The target was the molybdopterin biosynthesis MoaE protein from Desulfurococcaceae.

Target sequence: MVFVNVKILDRGEPISIDSIINDLVREDADHLVGGVGLFIGLVKGEINGSTVTSLEYSAIKEVAEKALNHIAYEIAEKYGLQGVLIYHRIGDLKPGETTLIIAVAGKSRVNVMPALSEALERVKKEVPVFKLEHRSDGDYWIIGDSTRIPKKQASRTLQSL

Starting binder sequence: SEKEKIIKEYEKQFNEKMKSFIEDGEQEQRPNPGKGEFDYEQFKKDVAQFIKGYKKLKKLLEQ

Co-folded model of the target and the binder:
């Protein structure tokens, strides 16, 4: 039986990496886990020479958690994992703050490493989290992982000088 | 029902955000020599992928 734990976190909710690892190990009653892979996503402080002031994530928690749960169970089945945990934070996050944690627990690195990589790609593509990036040169919508769209209203203040 | 309420809220959020994305992205497609380059083809692909994900998740919510 696979252990799955997914959650949308508000800004300021604490995250303990030790607690995450302990949960994955504790839920592995038969001691089948030989490795845990972990990805920690952070807000970057600079994009293309511009300072990032914050990254605003918004989502409907129940909708986003449904998507996270679906991904977690499918990844666990595909790679034969013992555990999958996915936490995604929402709110107006500052540089250096944690946005995303993915942990996968499996028998060995040959299960764990591909599963971690695919889980990350699926979270970025399939989870309905809307992203608005506040930069020193204006605000940008982020759609997908590669496209930034200048938001019209934000740039007028910088241009008035 | 609660399920129907959540689905309606998601539809509303998606439509509002997608309207903003499309309007702002279409304005960026115009030629602007000497400025940064906007990849309109990648923008179209990203929008299509986002809509596809929306439809899939909406079906999951309806189950």
């Amino acid at each position: 039986m696979v252990f799955v734990n997914v959650k949308i976190l508000d800004r300021g909710e604490p995250i303990s990496i030790d607690s995450i690892i302990n949960d994955l190990v504790r839920e592995d009653a038969d001691h089948l886990v030989g490795g845990v892979g972990l990805f920690i996503g952070l807000v970057k402080g600079e994009i293309n020479g511009s300072t990032v002031t914050s990254l605003e994530y918004s989502a409907i928690k129940e909708v986003a958690e449904k998507a996270l749960n679906h991904i977690a169970y499918e990844i666990a089945e595909k790679y034969g994992l013992q555990g999958v945990l996915i936490y995604h934070r929402i709110g107006d996050l500052k540089p250096g703050e944690t946005t995303l944690i993915i942990a996968v627990a499996g028998k060995s690195r040959v299960n764990v490493m591909p599963a971690l990589s695919e889980a990350l790609e699926r979270v970025k593509k399939e989870v309905p989290v809307f992203k608005l990036e506040h930069r020193s040169d204006g605000d940008y919508w982020i759609i997908g992982d590669s496209t930034r769209i200048p938001k019209k209203q934000a740039s007028r203040t910088l241009q008035s000088l | 029902s609660e399920k129907e309420k959540i689905i309606k809220e998601y539809e509303k959020q998606f439509n509002e955000k997608m309207k903003s994305f499309i309007e702002d992205g279409e304005q960026e497609q115009r030629p602007n020599p000497g400025k940064g380059e906007f990849d309109y083809e990648q923008f179209k692909k990203d929008v299509a992928q986002f809509i596809k994900g929306y439809k899939k998740l909406k079906k999951l919510l309806e189950q």

All structures were generated by a model, and their binding effects were predicted rather than measured.

## Q13V and S20R

The complex with the binder bearing Q13V and S20R was predicted to be far looser than with the starting design. On the binder's first helix, Q13 had rested against target I60 and F130, and S20 against target W141. The mutant could not be placed reliably, so its contacts offered no explanation. A long, charged arginine may have fitted poorly beside the tryptophan, but neither substitution was tested alone. The start remained the working design.

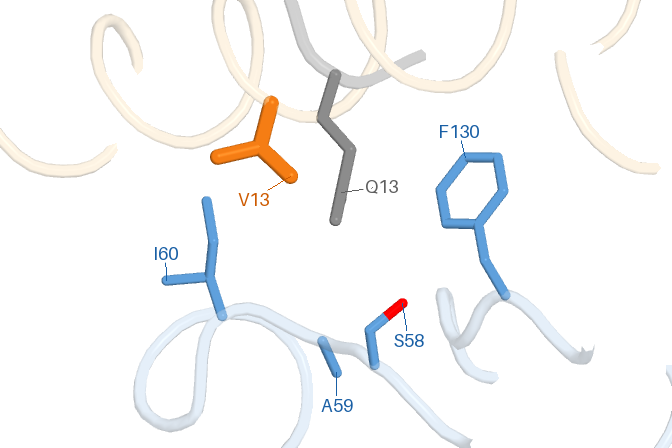
Q13V near target S58, A59, I60 and F130, with the old side chain in gray, the new one in orange and target residues in blue. In every panel, a dashed line is a polar contact in that particular model; the text follows the consensus of the predictions, so the two can differ.

## K17F

The predicted outcome of K17F was a greatly destabilized complex, and it was dropped. Binder K17 had lain against target F130, as lysine can through its hydrocarbon stem. Pairing two aromatic rings might seem attractive, but the mutant had no dependable bound structure. Perhaps the rigid ring could not fit where a flexible chain had.

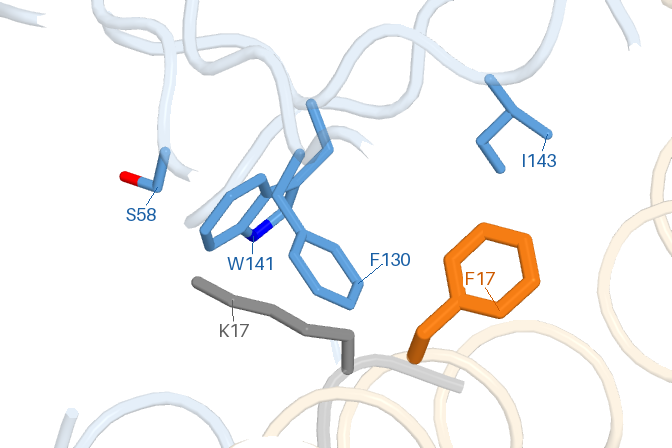
K17F beside target S58, F130, W141 and I143.

## F21V and V47F

Once F21V and V47F were in the sequence, affinity was expected to be far lower, and neither was kept. Binder F21 had covered a hydrophobic patch of target F130, W141 and I143, while V47, on the binder's second helix, only grazed I143. With no trustworthy model of the mutant complex, lost packing at position 21 and crowding at position 47 were both plausible causes.

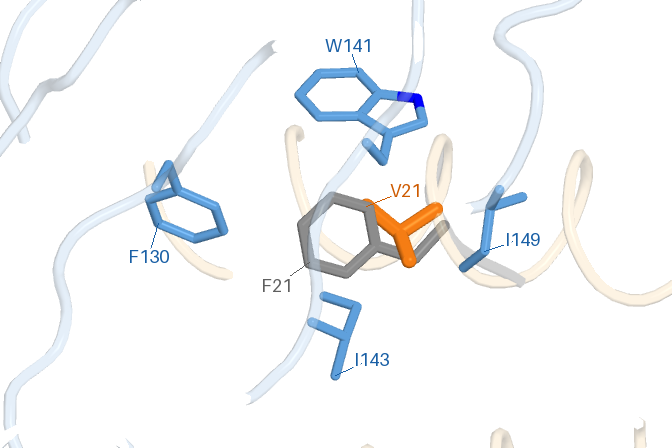
F21V among target F130, W141, I143 and I149.

## L61E

With L61E, the binder was predicted to hold the target far less firmly, so leucine stayed. Near the end of the binder's second helix, L61 had nestled against target V63 and K66. The mutant's placement was uncertain. Although glutamate could in principle pair with the lysine, putting a charge against the nonpolar valine probably cost more.

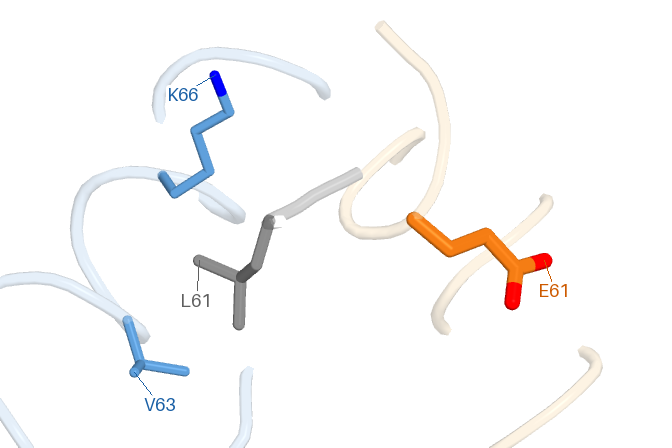
L61E, overlaid on the earlier design's pose, beside target V63 and K66.

## G25L

Our model estimated that G25L greatly diminished binding, and it was discarded. G25, in the binder's first helix, had only brushed target I149. Leucine generally suits a helix better than glycine does, yet no convincing complex emerged. There may simply have been too little room for a large side chain.

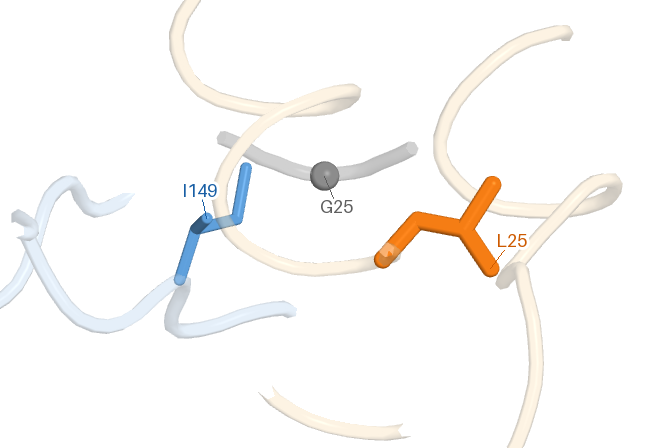
G25L, overlaid on the earlier design's pose, near target I149.

## K17F and L60D

The complex formed with K17F and L60D was predicted to be far looser than with the working design, which stayed unchanged. Binder K17 had contacted target F130, and binder L60 target H70; the new contacts could not be established. Because K17F alone had already caused a large predicted loss, this mutant revealed little about aspartate at position 60.

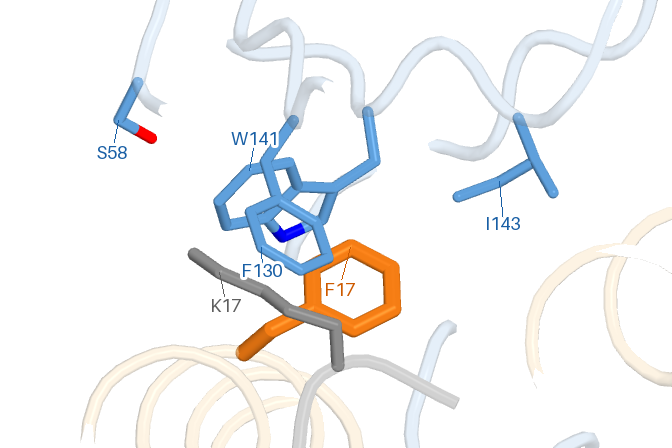
K17F in the double mutant, with target S58, F130, W141 and I143.

## Q13F and K17V

As modelled, Q13F and K17V left the stability of the complex about the same, and they were not adopted. Binder F13 kept the glutamine's contacts with target I60 and F130 and added S58 and A59. Binder V17 still reached target F130, which gained a contact with binder F14 but lost one with F21. The wider footprint at position 13 thus brought no net benefit in this pairing.

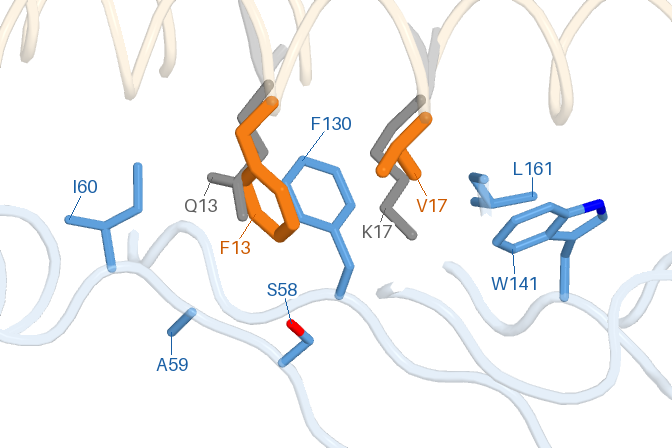
Q13F and K17V with target S58, A59, I60, F130, W141 and L161.

## F21I

Once F21I was in place, predicted affinity was far higher, and this mutant became the working design. Binder I21 retained contact with target F130 and W141 but gave up I143. Around it, binder F14 and M18 came to rest on target F130, and binder K17 on target W141.

The smaller but still hydrophobic side chain probably let the first helix settle more closely over these aromatic residues. The earlier valine may have been too small, or its effect may have been masked by V47F.

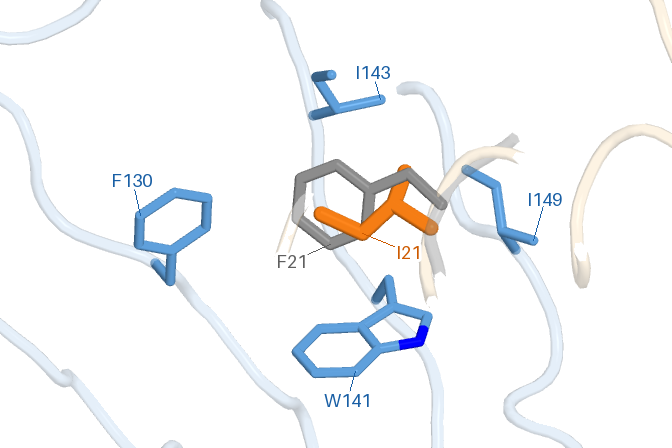
F21I among target F130, W141, I143 and I149.

## I6L and L57T

With I6L and L57T, the modelled binder held the target more firmly, and both were carried forward. Early in the first helix, binder L6 kept the contact with target E62 and added V63. On the second, binder L57 had pressed against target V63, A67 and P128, whereas T57 only skimmed them.

Meanwhile, binder K56 formed a salt bridge with target E126 and binder V47 engaged target I143, although binder S20 eased away from target W141. A smaller residue at position 57 may have let the helix shift favorably, but the two substitutions' contributions could not be separated.

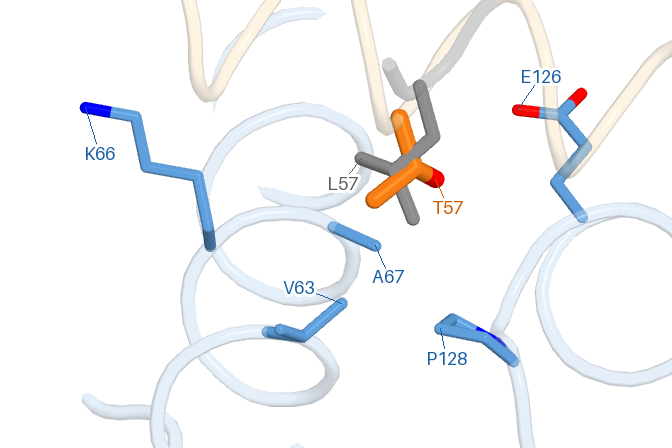
L57T near target V63, K66, A67, E126 and P128.

## K56I and L60V

Our model estimated that K56I and L60V made little difference to binding, so the working design stood. Binder I56 still touched target E126, but it lost both the lysine's salt bridge there and its like-charge encounter with target R122. Those effects may have cancelled. Binder V60 preserved the leucine's contacts with target K66 and H70.

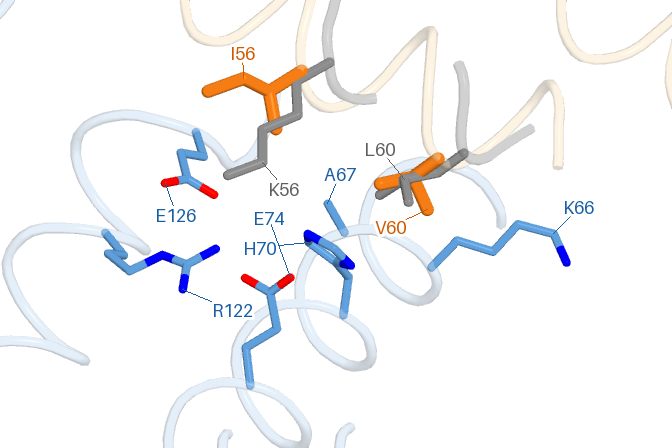
K56I and L60V beside target K66, H70, R122 and E126.

## L6Q and L60Y

The binder bearing L6Q and L60Y was predicted to form a looser complex than the working design, and it was set aside. Binder Q6 kept target V63 but lost E62. Binder Y60 stayed on target H70, exchanged K66 for A67, and hydrogen-bonded to R122 and E126. Elsewhere, target F130 lost binder Q13, and target I143 lost binder V47. Exposed hydrogen bonds compete with water, and these may not have repaid the altered packing and the more polar residue at position 6.

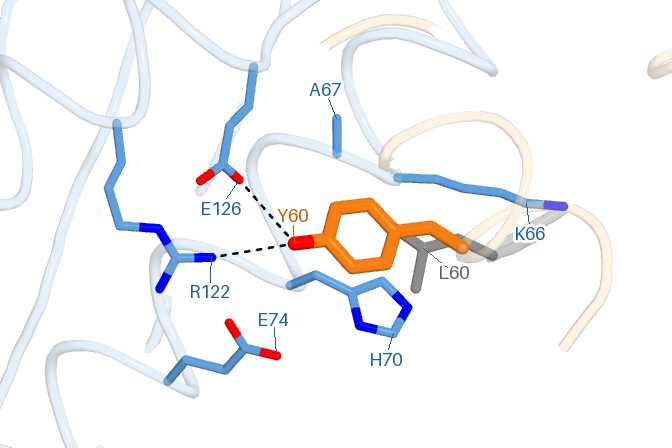
L60Y with target K66, A67, H70, R122 and E126.

## M18E and L61I

The computed outcome of M18E and L61I was a less stable complex, and neither was retained. Binder M18 had leaned on target F130, whereas E18 found no lasting partner. Binder I61 held on to target V63 but lost K66, as did neighboring binder L60. Glutamate was probably a poor match for the aromatic patch, though the changed branching at position 61 could also have contributed.

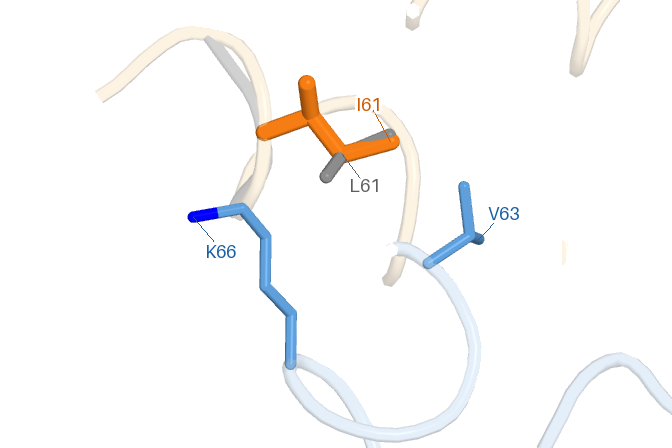
L61I beside target V63 and K66.

## S20V and P31E

Once S20V and P31E were introduced, expected affinity was higher, and both entered the working design. Binder S20 had made only glancing contact with target W141, whereas V20 sat against both W141 and L161. Late in the first helix, binder P31 had lacked a steady partner, but E31 formed a salt bridge with target K152.

Binder K17 also moved from target W141 to L158 and L161, and binder M18 reached target I143. Added hydrophobic contact, charge pairing and removal of a helical proline could each have helped.

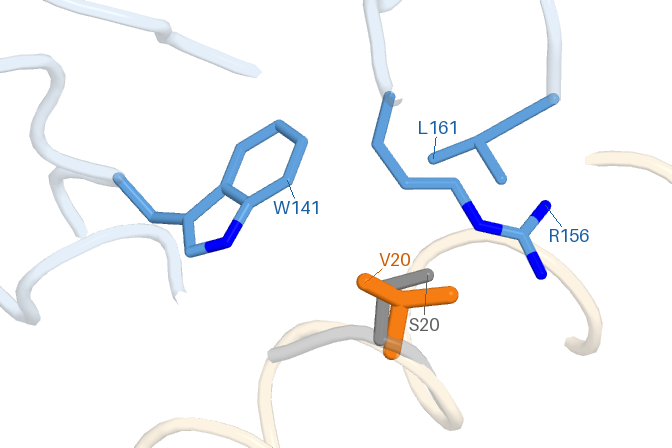
S20V near target W141, R156 and L161.

## Q13M and K17V

With Q13M and K17V, the binder was predicted to hold the target about as firmly, and the pair was not kept. Binder Q13 had by then contacted only target I60, while M13 also reached S58, A59 and F130. Binder V17 retained target F130 and L161 but lost L158. The gain and loss may have balanced, or both may have mattered little.

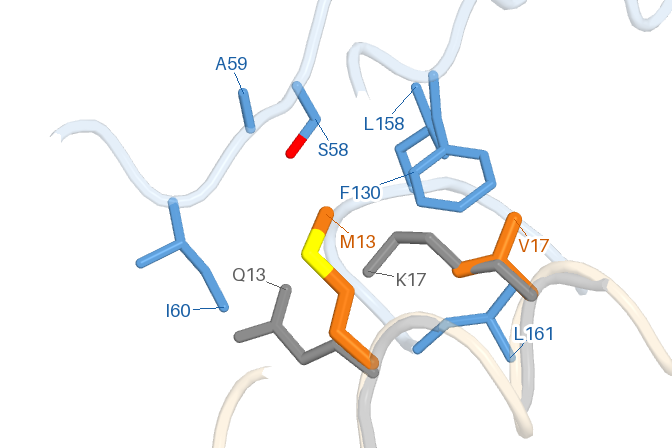
Q13M and K17V with target S58, A59, I60, F130, L158 and L161.

## D24V

Our model estimated that D24V sharply diminished binding, so aspartate stayed. In the binder's first helix, D24 had hydrogen-bonded to target W141 and the backbone of target K152. Valine's side chain could make neither bond and instead touched target I149 and A154. Binder K17 and V20 also lost contacts, suggesting that the aspartate had anchored this whole stretch of helix.

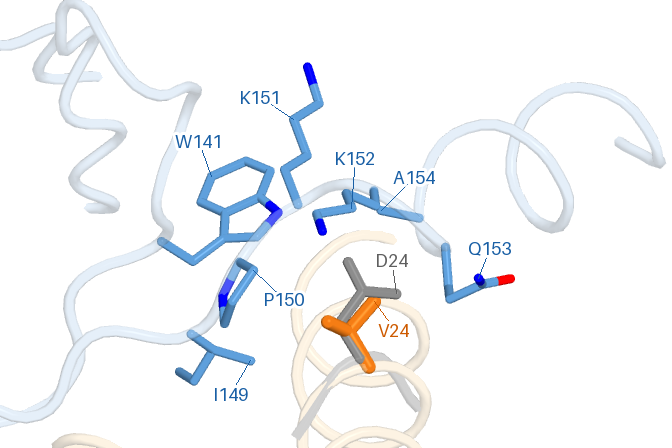
D24V among target W141, I149, K151, K152 and A154.

## Q13R

The complex with the binder bearing Q13R was predicted to be about as tight as with the working design, and glutamine was retained. Binder R13 lay against target I60 just as Q13 had, and binder K17 gained a hydrogen bond to the backbone of target L161. The new charge found no partner, consistent with a fairly tolerant position.

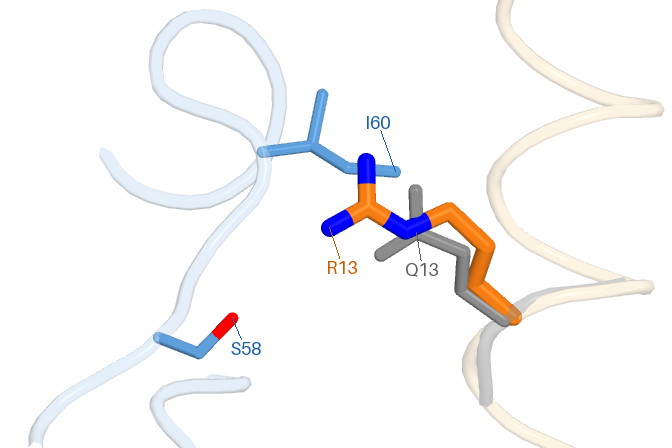
Q13R beside target S58 and I60.

## What the target favored

The best design in the series carried I6L, S20V, F21I, P31E and L57T. Its interface was modelled with confidence, and its predicted binding was far stronger than that of the start.

Final binder sequence: SEKEKLIKEYEKQFNEKMKVIIEDGEQEQRENPGKGEFDYEQFKKDVAQFIKGYKKTKKLLEQ

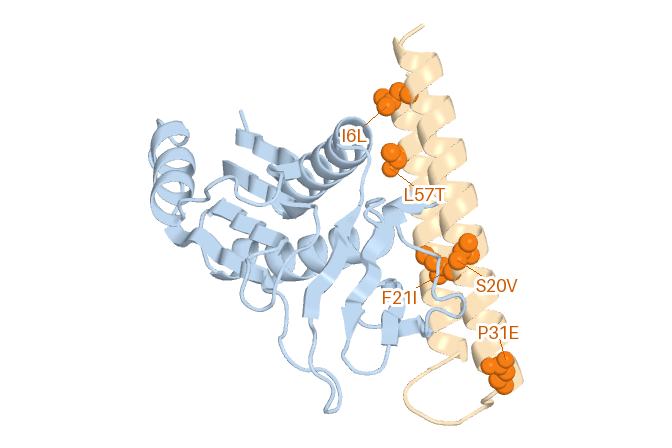
The final complex, with the target in pale blue, the binder in pale orange and side chains differing from the start as orange spheres.

The predictions favored hydrophobic cover over target F130, W141 and I143, supplied by binder F14, M18, V20, I21, V47 and F50. The clearest preferences were isoleucine over phenylalanine at binder position 21 and a hydrogen-bonding aspartate at 24. Leucines at binder positions 6 and 61 suited the surface around target V63. Position 6's leucine, along with valine at 20, threonine at 57 and a glutamate at 31 facing target K152, was supported only by paired substitutions. Binder position 13 accepted several side chains without benefit.

The predictions disfavored phenylalanine at binder position 17, leucine in place of G25, valine at 24 and a negative charge at 61. Less certainly, they also argued against charged residues at binder positions 18 and 20, next to the target's aromatic patch.